# Shaping a minibinder for an XRE-family regulator

The target is a transcriptional regulator from Cellvibrionales, or possibly one domain of it, and belongs to the XRE family of helix-turn-helix proteins.

Target sequence: MESPIPLPVERAIRKLGSDISLARRRRHITQASLAERMGASISTVQRMEKGDARIPIHFFARALHVFGEIQALEQLLDTASDEIGLTLMDENLPKRVRSKRGTPKAL

Starting binder, 93 residues: ESDEEVLKAFKKLLKKKAKELLEKKKNGEKYDASEIRKKAKKRFGNHELWDQFEDAIENVAAAIKEGESVETIMGIIDDDFEDILEELEEERQ

Predicted structure:
Amino acid sequence: MESPIPLPVERAIRKLGSDISLARRRRHITQASLAERMGASISTVQRMEKGDARIPIHFFARALHVFGEIQALEQLLDTASDEIGLTLMDENLPKRVRSKRGTPKAL
Amino acid sequence: ESDEEVLKAFKKLLKKKAKELLEKKKNGEKYDASEIRKKAKKRFGNHELWDQFEDAIENVAAAIKEGESVETIMGIIDDDFEDILEELEEERQ
Repeated sequence: MESPIPLPVERAIRKLGSDISLARRRRHITQASLAERMGASISTVQRMEKGDARIPIHFFARALHVFGEIQALEQLLDTASDEIGLTLMDENLPKRVRSKRGTPKAL
Repeated sequence: ESDEEVLKAFKKLLKKKAKELLEKKKNGEKYDASEIRKKAKKRFGNHELWDQFEDAIENVAAAIKEGESVETIMGIIDDDFEDILEELEEERQ
């Protein structure tokens, strides 16, 4: 018995599938041609473009690769793009040089 | 002849020809997916949606080559038909 997919996740995957369809059509590529270049079945391409969440992620990556856009996936959570997390850690360095109770030896 | 009647006629032809080619493949007979295109072009080649019909034919041909079941191929045809119908409805708006 599968857990239901959260609606935001389902919506994101549907948008990705729709965007892949548009990118393919912009490049004048048929679904049959994309399937061949991806090493996938037509059925897989159609389900991917409709945002079927059961499609293995590597098929989405293969489509991006065909379009010359694989770097977008590679960069999604790049260290540079996660700088909010790094900034929050640095920004939380103490304004209080004083320690709380049980504090290590401070300056 | 209305666009809906043409679309219905195309879908019927595509399903019939796909089943015929699948039966030939099942029996080990030589089959030629280009037969579907030739027949469809004769009836529908001047229709404004011919490019979309061609794409649907190509998808069926690829699915037959991939060894997909008749059930899967009928589903591919249904999906392509729905997409073409949506495109037609958008043009009317």

The site runs from target T30 to K50, across two helices and the loop between them. All structures and binding effects described here are predicted by computer rather than measured in a laboratory.

Each variant is compared with the template, the best design so far, and all mutations are in the binder. The starting design has no reliable predicted position on the target.

## The binder's third and fourth helices

Mutating D to E at position 80, in helix 4, ranks worse. The acid keeps its charge and gains a carbon, but neither version docks convincingly, so contacts cannot explain the difference.

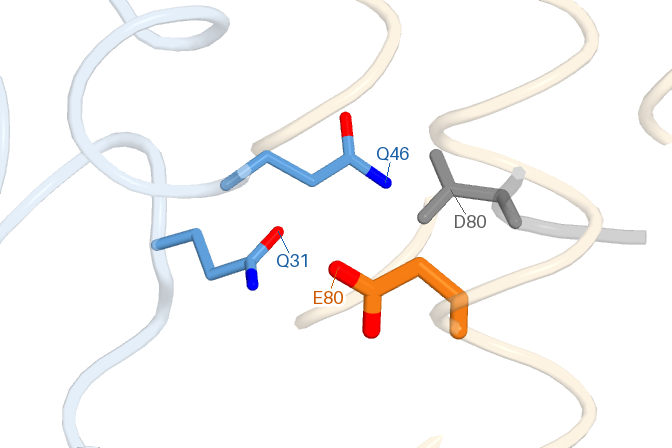
D to E at position 80 near target Q31 and Q46, with the old side chain gray, the new one orange and target residues blue. Dashes in these pictures mark polar contacts in a single prediction; the text counts only contacts that most of the models share.

D to P at position 83 is predicted to be deleterious. The binder's placement stays uncertain, though proline lacks a backbone NH and plausibly disturbs helix 4.

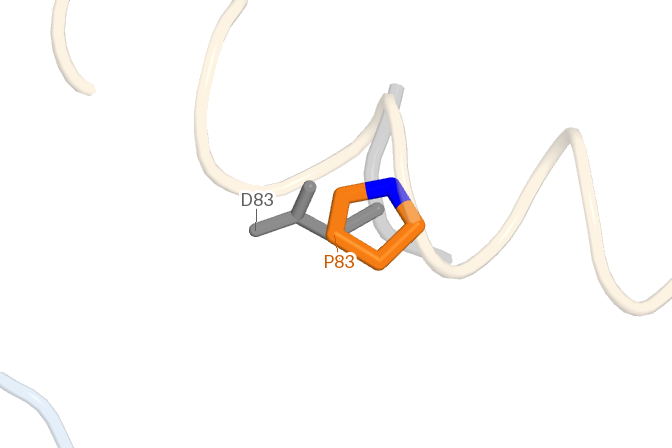
D to P at position 83, with the old binder overlaid on the new pose and no target residue near enough to draw.

With E to H at position 66, in helix 3, the design ranks lower. A flexible acid becomes a mostly neutral ring, and no dependable interface emerges.

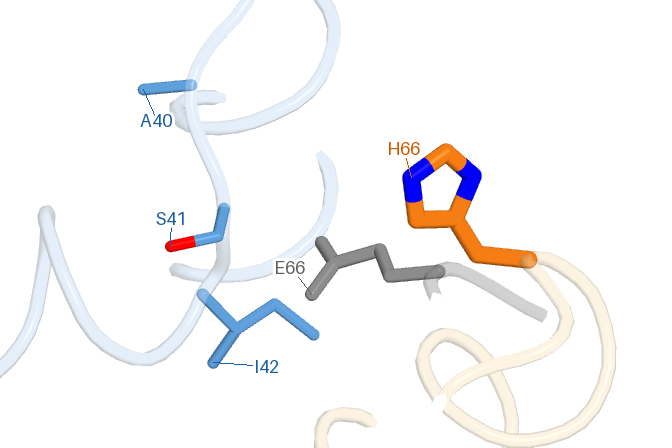
E to H at position 66 beside target A40, S41 and I42.

Combining D to S at position 55 with D to F at position 80 ranks worse. Helices 3 and 4 each lose a negative charge, but the docking is too uncertain to blame either mutation.

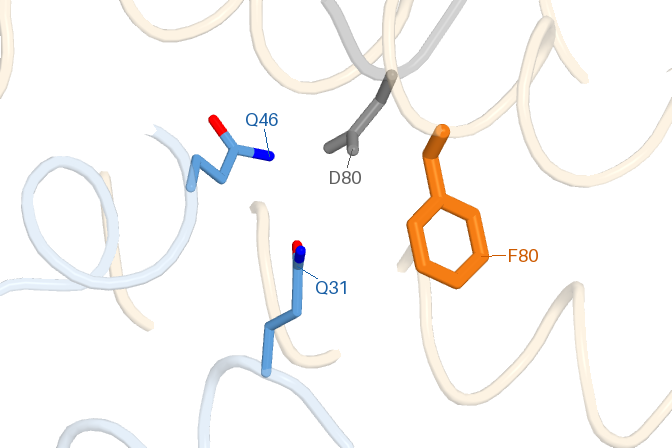
D to F at position 80 near target Q31 and Q46.

I to L at position 76, in helix 4, is predicted to be damaging. Only the branching of the side chain changes, and there are no trustworthy contacts to show why it matters.

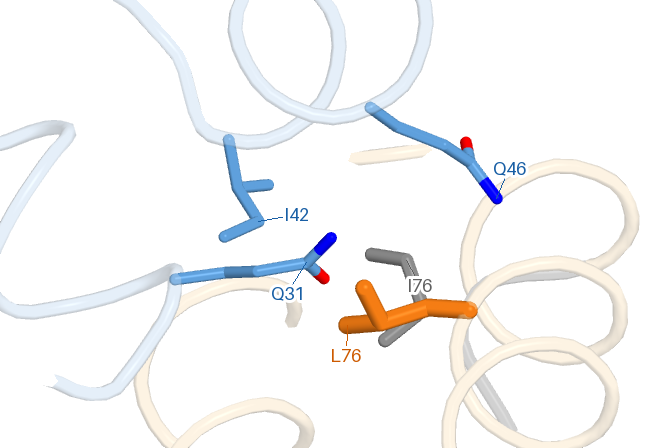
I to L at position 76 near target Q31, I42 and Q46, with the old binder overlaid on the new pose.

The next variant carries A to V at position 63, E to L at position 66 and I to F at position 76, and it ranks lower. The added hydrophobic bulk does not settle the binder onto the target.

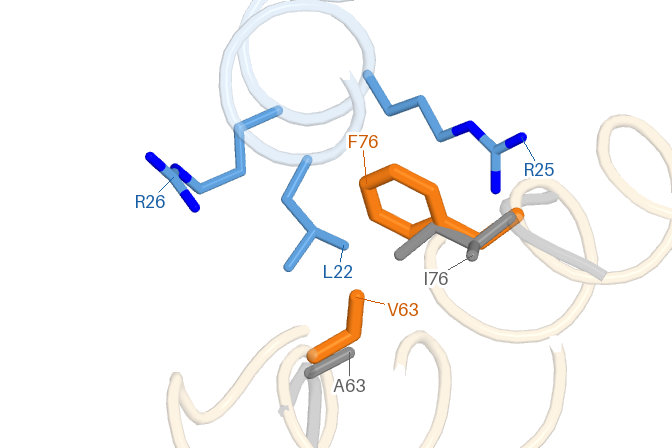
I to F at position 76 and A to V at position 63, with target L22, R25 and R26 and the old binder overlaid on the new pose.

A to H at position 63, together with D to H at position 79, is predicted to be deleterious. Both helices gain a ring that can form hydrogen bonds, yet neither ring finds a reliable partner.

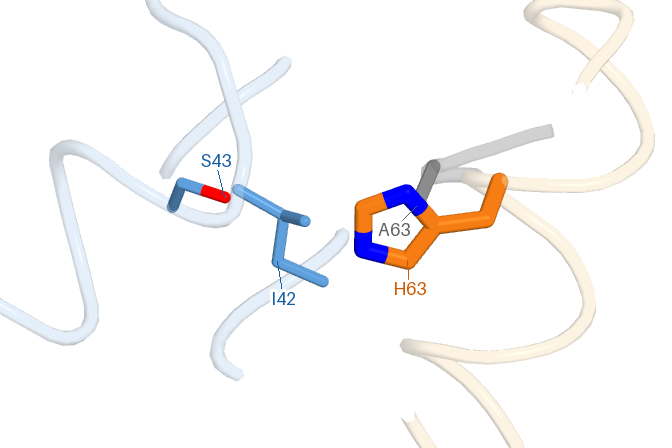
A to H at position 63 near target I42 and S43.

## Along binder helix 3

A to F at position 62 is predicted to be neutral. The template tolerates the large aromatic group, but its placement remains unresolved, so it stays unchanged.

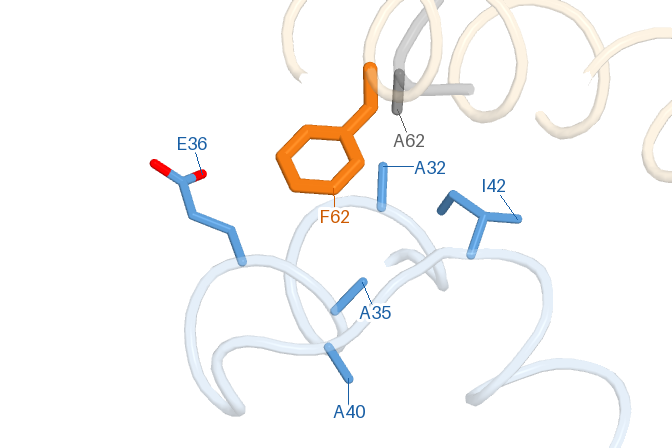
A to F at position 62 among target A32, A35, E36, A40 and I42.

One turn away, E to M at position 58 ranks worse. Methionine offers similar reach without the charge, and the model still cannot place the binder.

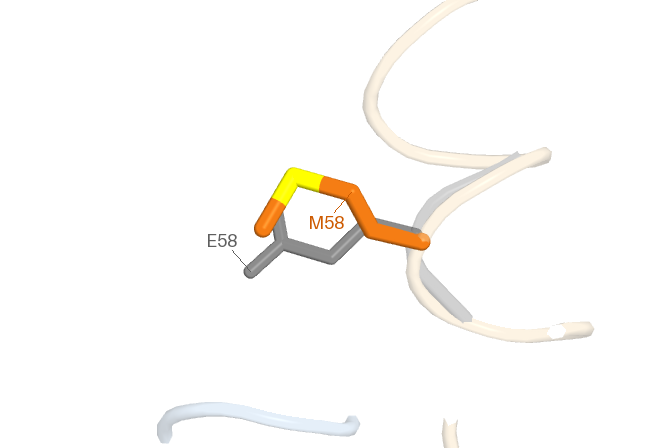
E to M at position 58, with the old binder overlaid on the new pose and no target residue near enough to draw.

E to H at position 58 also ranks lower. Both replacements remove an acid, which may matter, although no credible contacts back that inference.

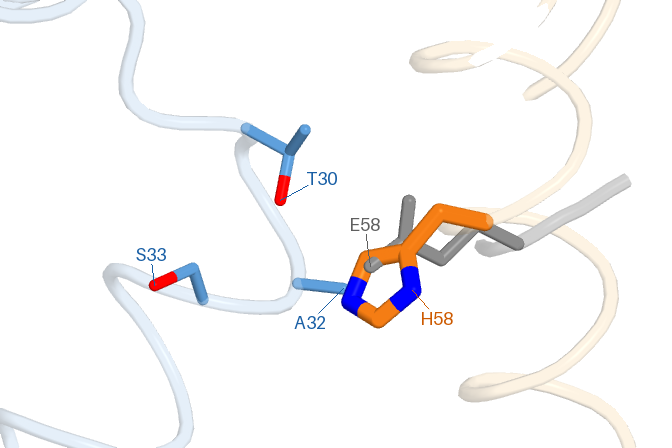
E to H at position 58 near target T30, A32 and S33.

## Binder helix 4 and the loops

Pairing E to D at position 68 with I to P at position 76 is predicted to be damaging. The first shortens a loop side chain and the second may kink helix 4. With docking still uncertain, their effects cannot be separated.

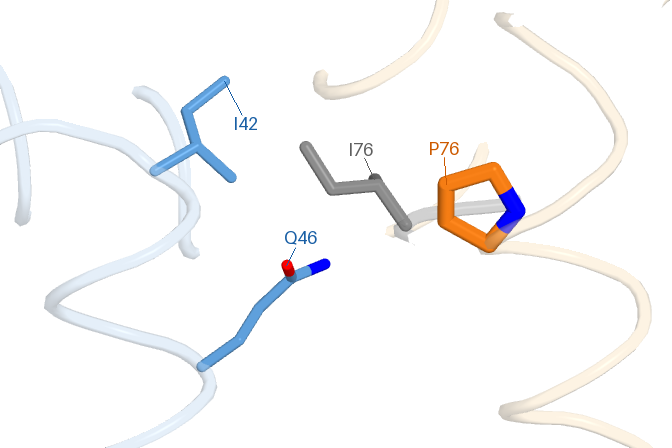
I to P at position 76 near target I42 and Q46.

E to A at position 58 plus E to S at position 68 ranks worse. Long acids give way to small neutral residues, again without a well-defined complex.

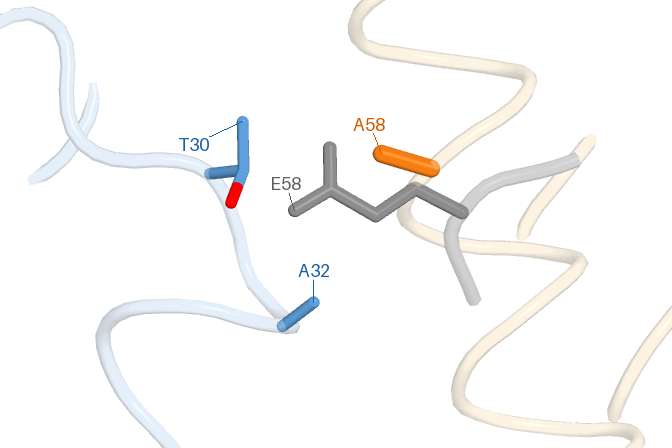
E to A at position 58 near target T30 and A32.

With D to N at position 79, the modelled interface improves. The binder now takes a defined position, in which N79 lies against target Q46 and hydrogen-bonds to it. Aspartate can normally only accept hydrogen bonds, whereas asparagine also donates them and costs less to shield from water. A compact amide therefore seems a good partner for this glutamine. Histidine can donate too, but it is bulkier and was tested only alongside another mutation. This variant becomes the template.

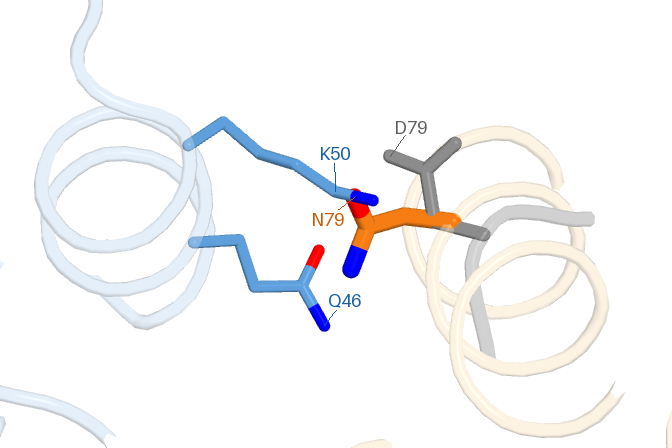
D to N at position 79 beside target Q46 and K50.

E to S at position 48, combined with I to V at position 76, ranks higher. Loop position 48 has no persistent target contact either way. Binder I76 rested against target I42, while the smaller V76 only grazes I42 and Q46.

Meanwhile, binder E66 gains contact with target S41 and a hydrogen bond to the backbone of I42. Trimming position 76 may let the binder settle toward the target's loop, although neither mutation is tested alone. Both are carried forward.

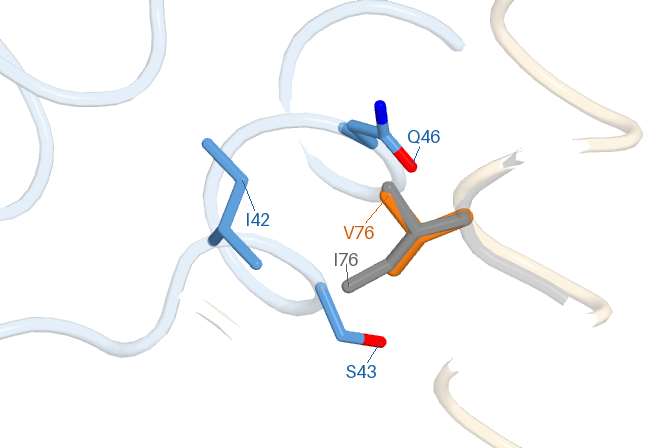
I to V at position 76 near target I42, S43 and Q46.

## Binder positions 62 to 83

A to L at position 62 is predicted to be advantageous. Alanine only brushed target A32, whereas leucine sits firmly against it. Binder E58 loses its packing and hydrogen bond with target T30, so covering the exposed methyl group of A32 apparently outweighs that loss. Phenylalanine was neutral here, but in a template without a settled position, so the comparison does not establish a size limit. L62 joins the template.

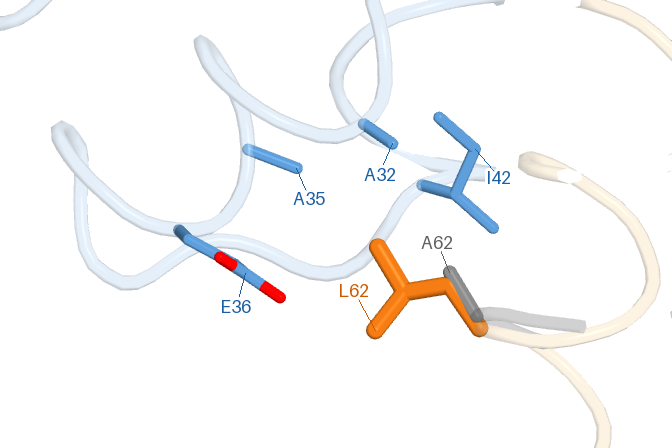
A to L at position 62 among target A32, A35, E36 and I42.

E to Q at position 66, with F to V at position 81, ranks better. Binder Q66 keeps the contact with target S41 and the hydrogen bond to the I42 backbone, and adds one to the A40 backbone. An amide can donate to a backbone carbonyl while accepting from a backbone NH, which probably suits this exposed stretch of main chain.

Position 81 has no lasting target contact before or after, though it could affect the binder's own packing. Elsewhere, binder L62 now reaches target E36, and N79 recovers its hydrogen bond to target Q46, which had lapsed. The credit belongs to the pair, and both mutations are kept.

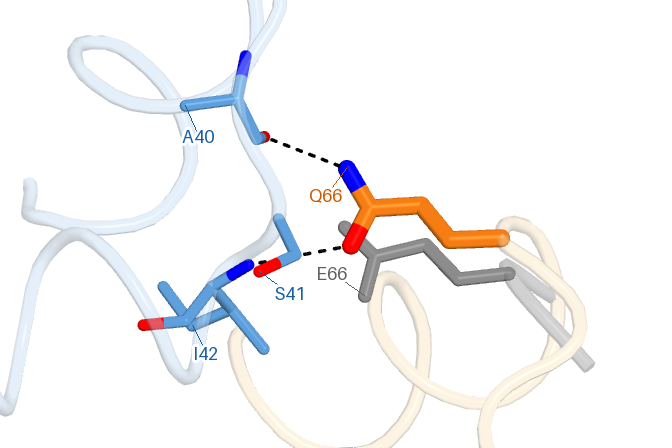
E to Q at position 66 beside target A40, S41 and I42.

A variant with A to G at position 63, T to D at position 72 and D to E at position 83 is predicted to be beneficial. Binder T72 only skimmed target S43, but D72 forms a salt bridge with target R47. Binder E83 preserves the salt bridge that D83 made with target K50, and G63, like the alanine before it, hardly meets target I42.

Binder E68 also comes to rest on target S41 and S43, hydrogen-bonding to the S43 backbone. The new charge pair is a plausible source of the gain, but no variant isolates it. All three mutations are retained.

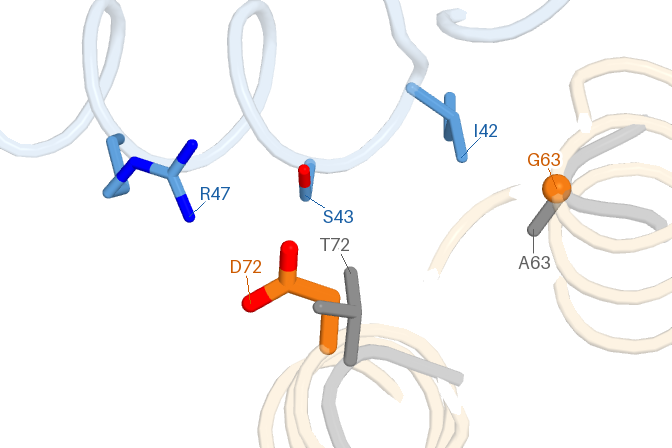
T to D at position 72 and A to G at position 63, with target I42, S43 and R47.

## What the predictions favor at this site

That last variant is the best overall. It ranks far above the start, and its interface is predicted with confidence.

Final binder: ESDEEVLKAFKKLLKKKAKELLEKKKNGEKYDASEIRKKAKKRFGNHSLWDQFEDAIENVALGIKQGESVEDIMGVIDNDVEEILEELEEERQ

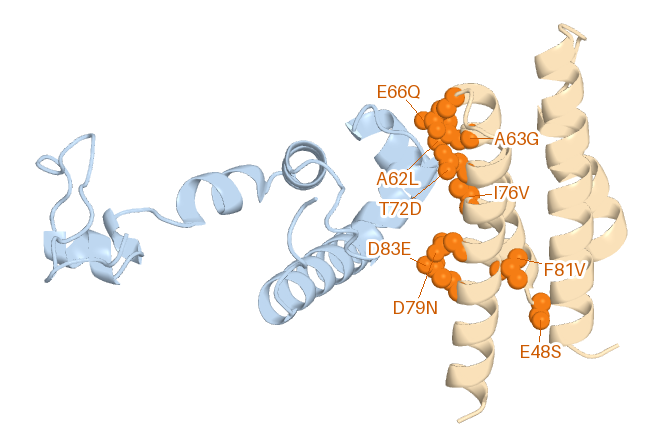
The final complex, with the target pale blue, the binder pale orange and side chains that differ from the start as orange spheres.

On binder helix 3, the predictions favor an aliphatic side chain at position 62, where leucine covers target A32 and E36. Amides suit the neighboring positions: Q66 bonds to the backbone of target A40 and I42, while the original N59 bonds to target Q31 and the A32 backbone and rests on I42. The original glutamates also take part, with E58 against target A32 and loop residue E68 against S41 and S43, hydrogen-bonding to the latter.

On binder helix 4, the favored arrangement surrounds target Q46 with a small hydrophobic residue at 76, an amide at 79 and a hydrogen-bonding aspartate at 80. Acids at 72 and 83 flank this group and pair with target R47 and K50.

The predictions argue against proline in helix 4, replacing E58 or D80, histidine at 66, and leucine or phenylalanine at 76. These warnings are tentative, because all come from designs with uncertain docking and some from combined mutations. Overall, the models favor compact packing, amides facing the target's glutamines and exposed backbone, and acids opposite its basic residues.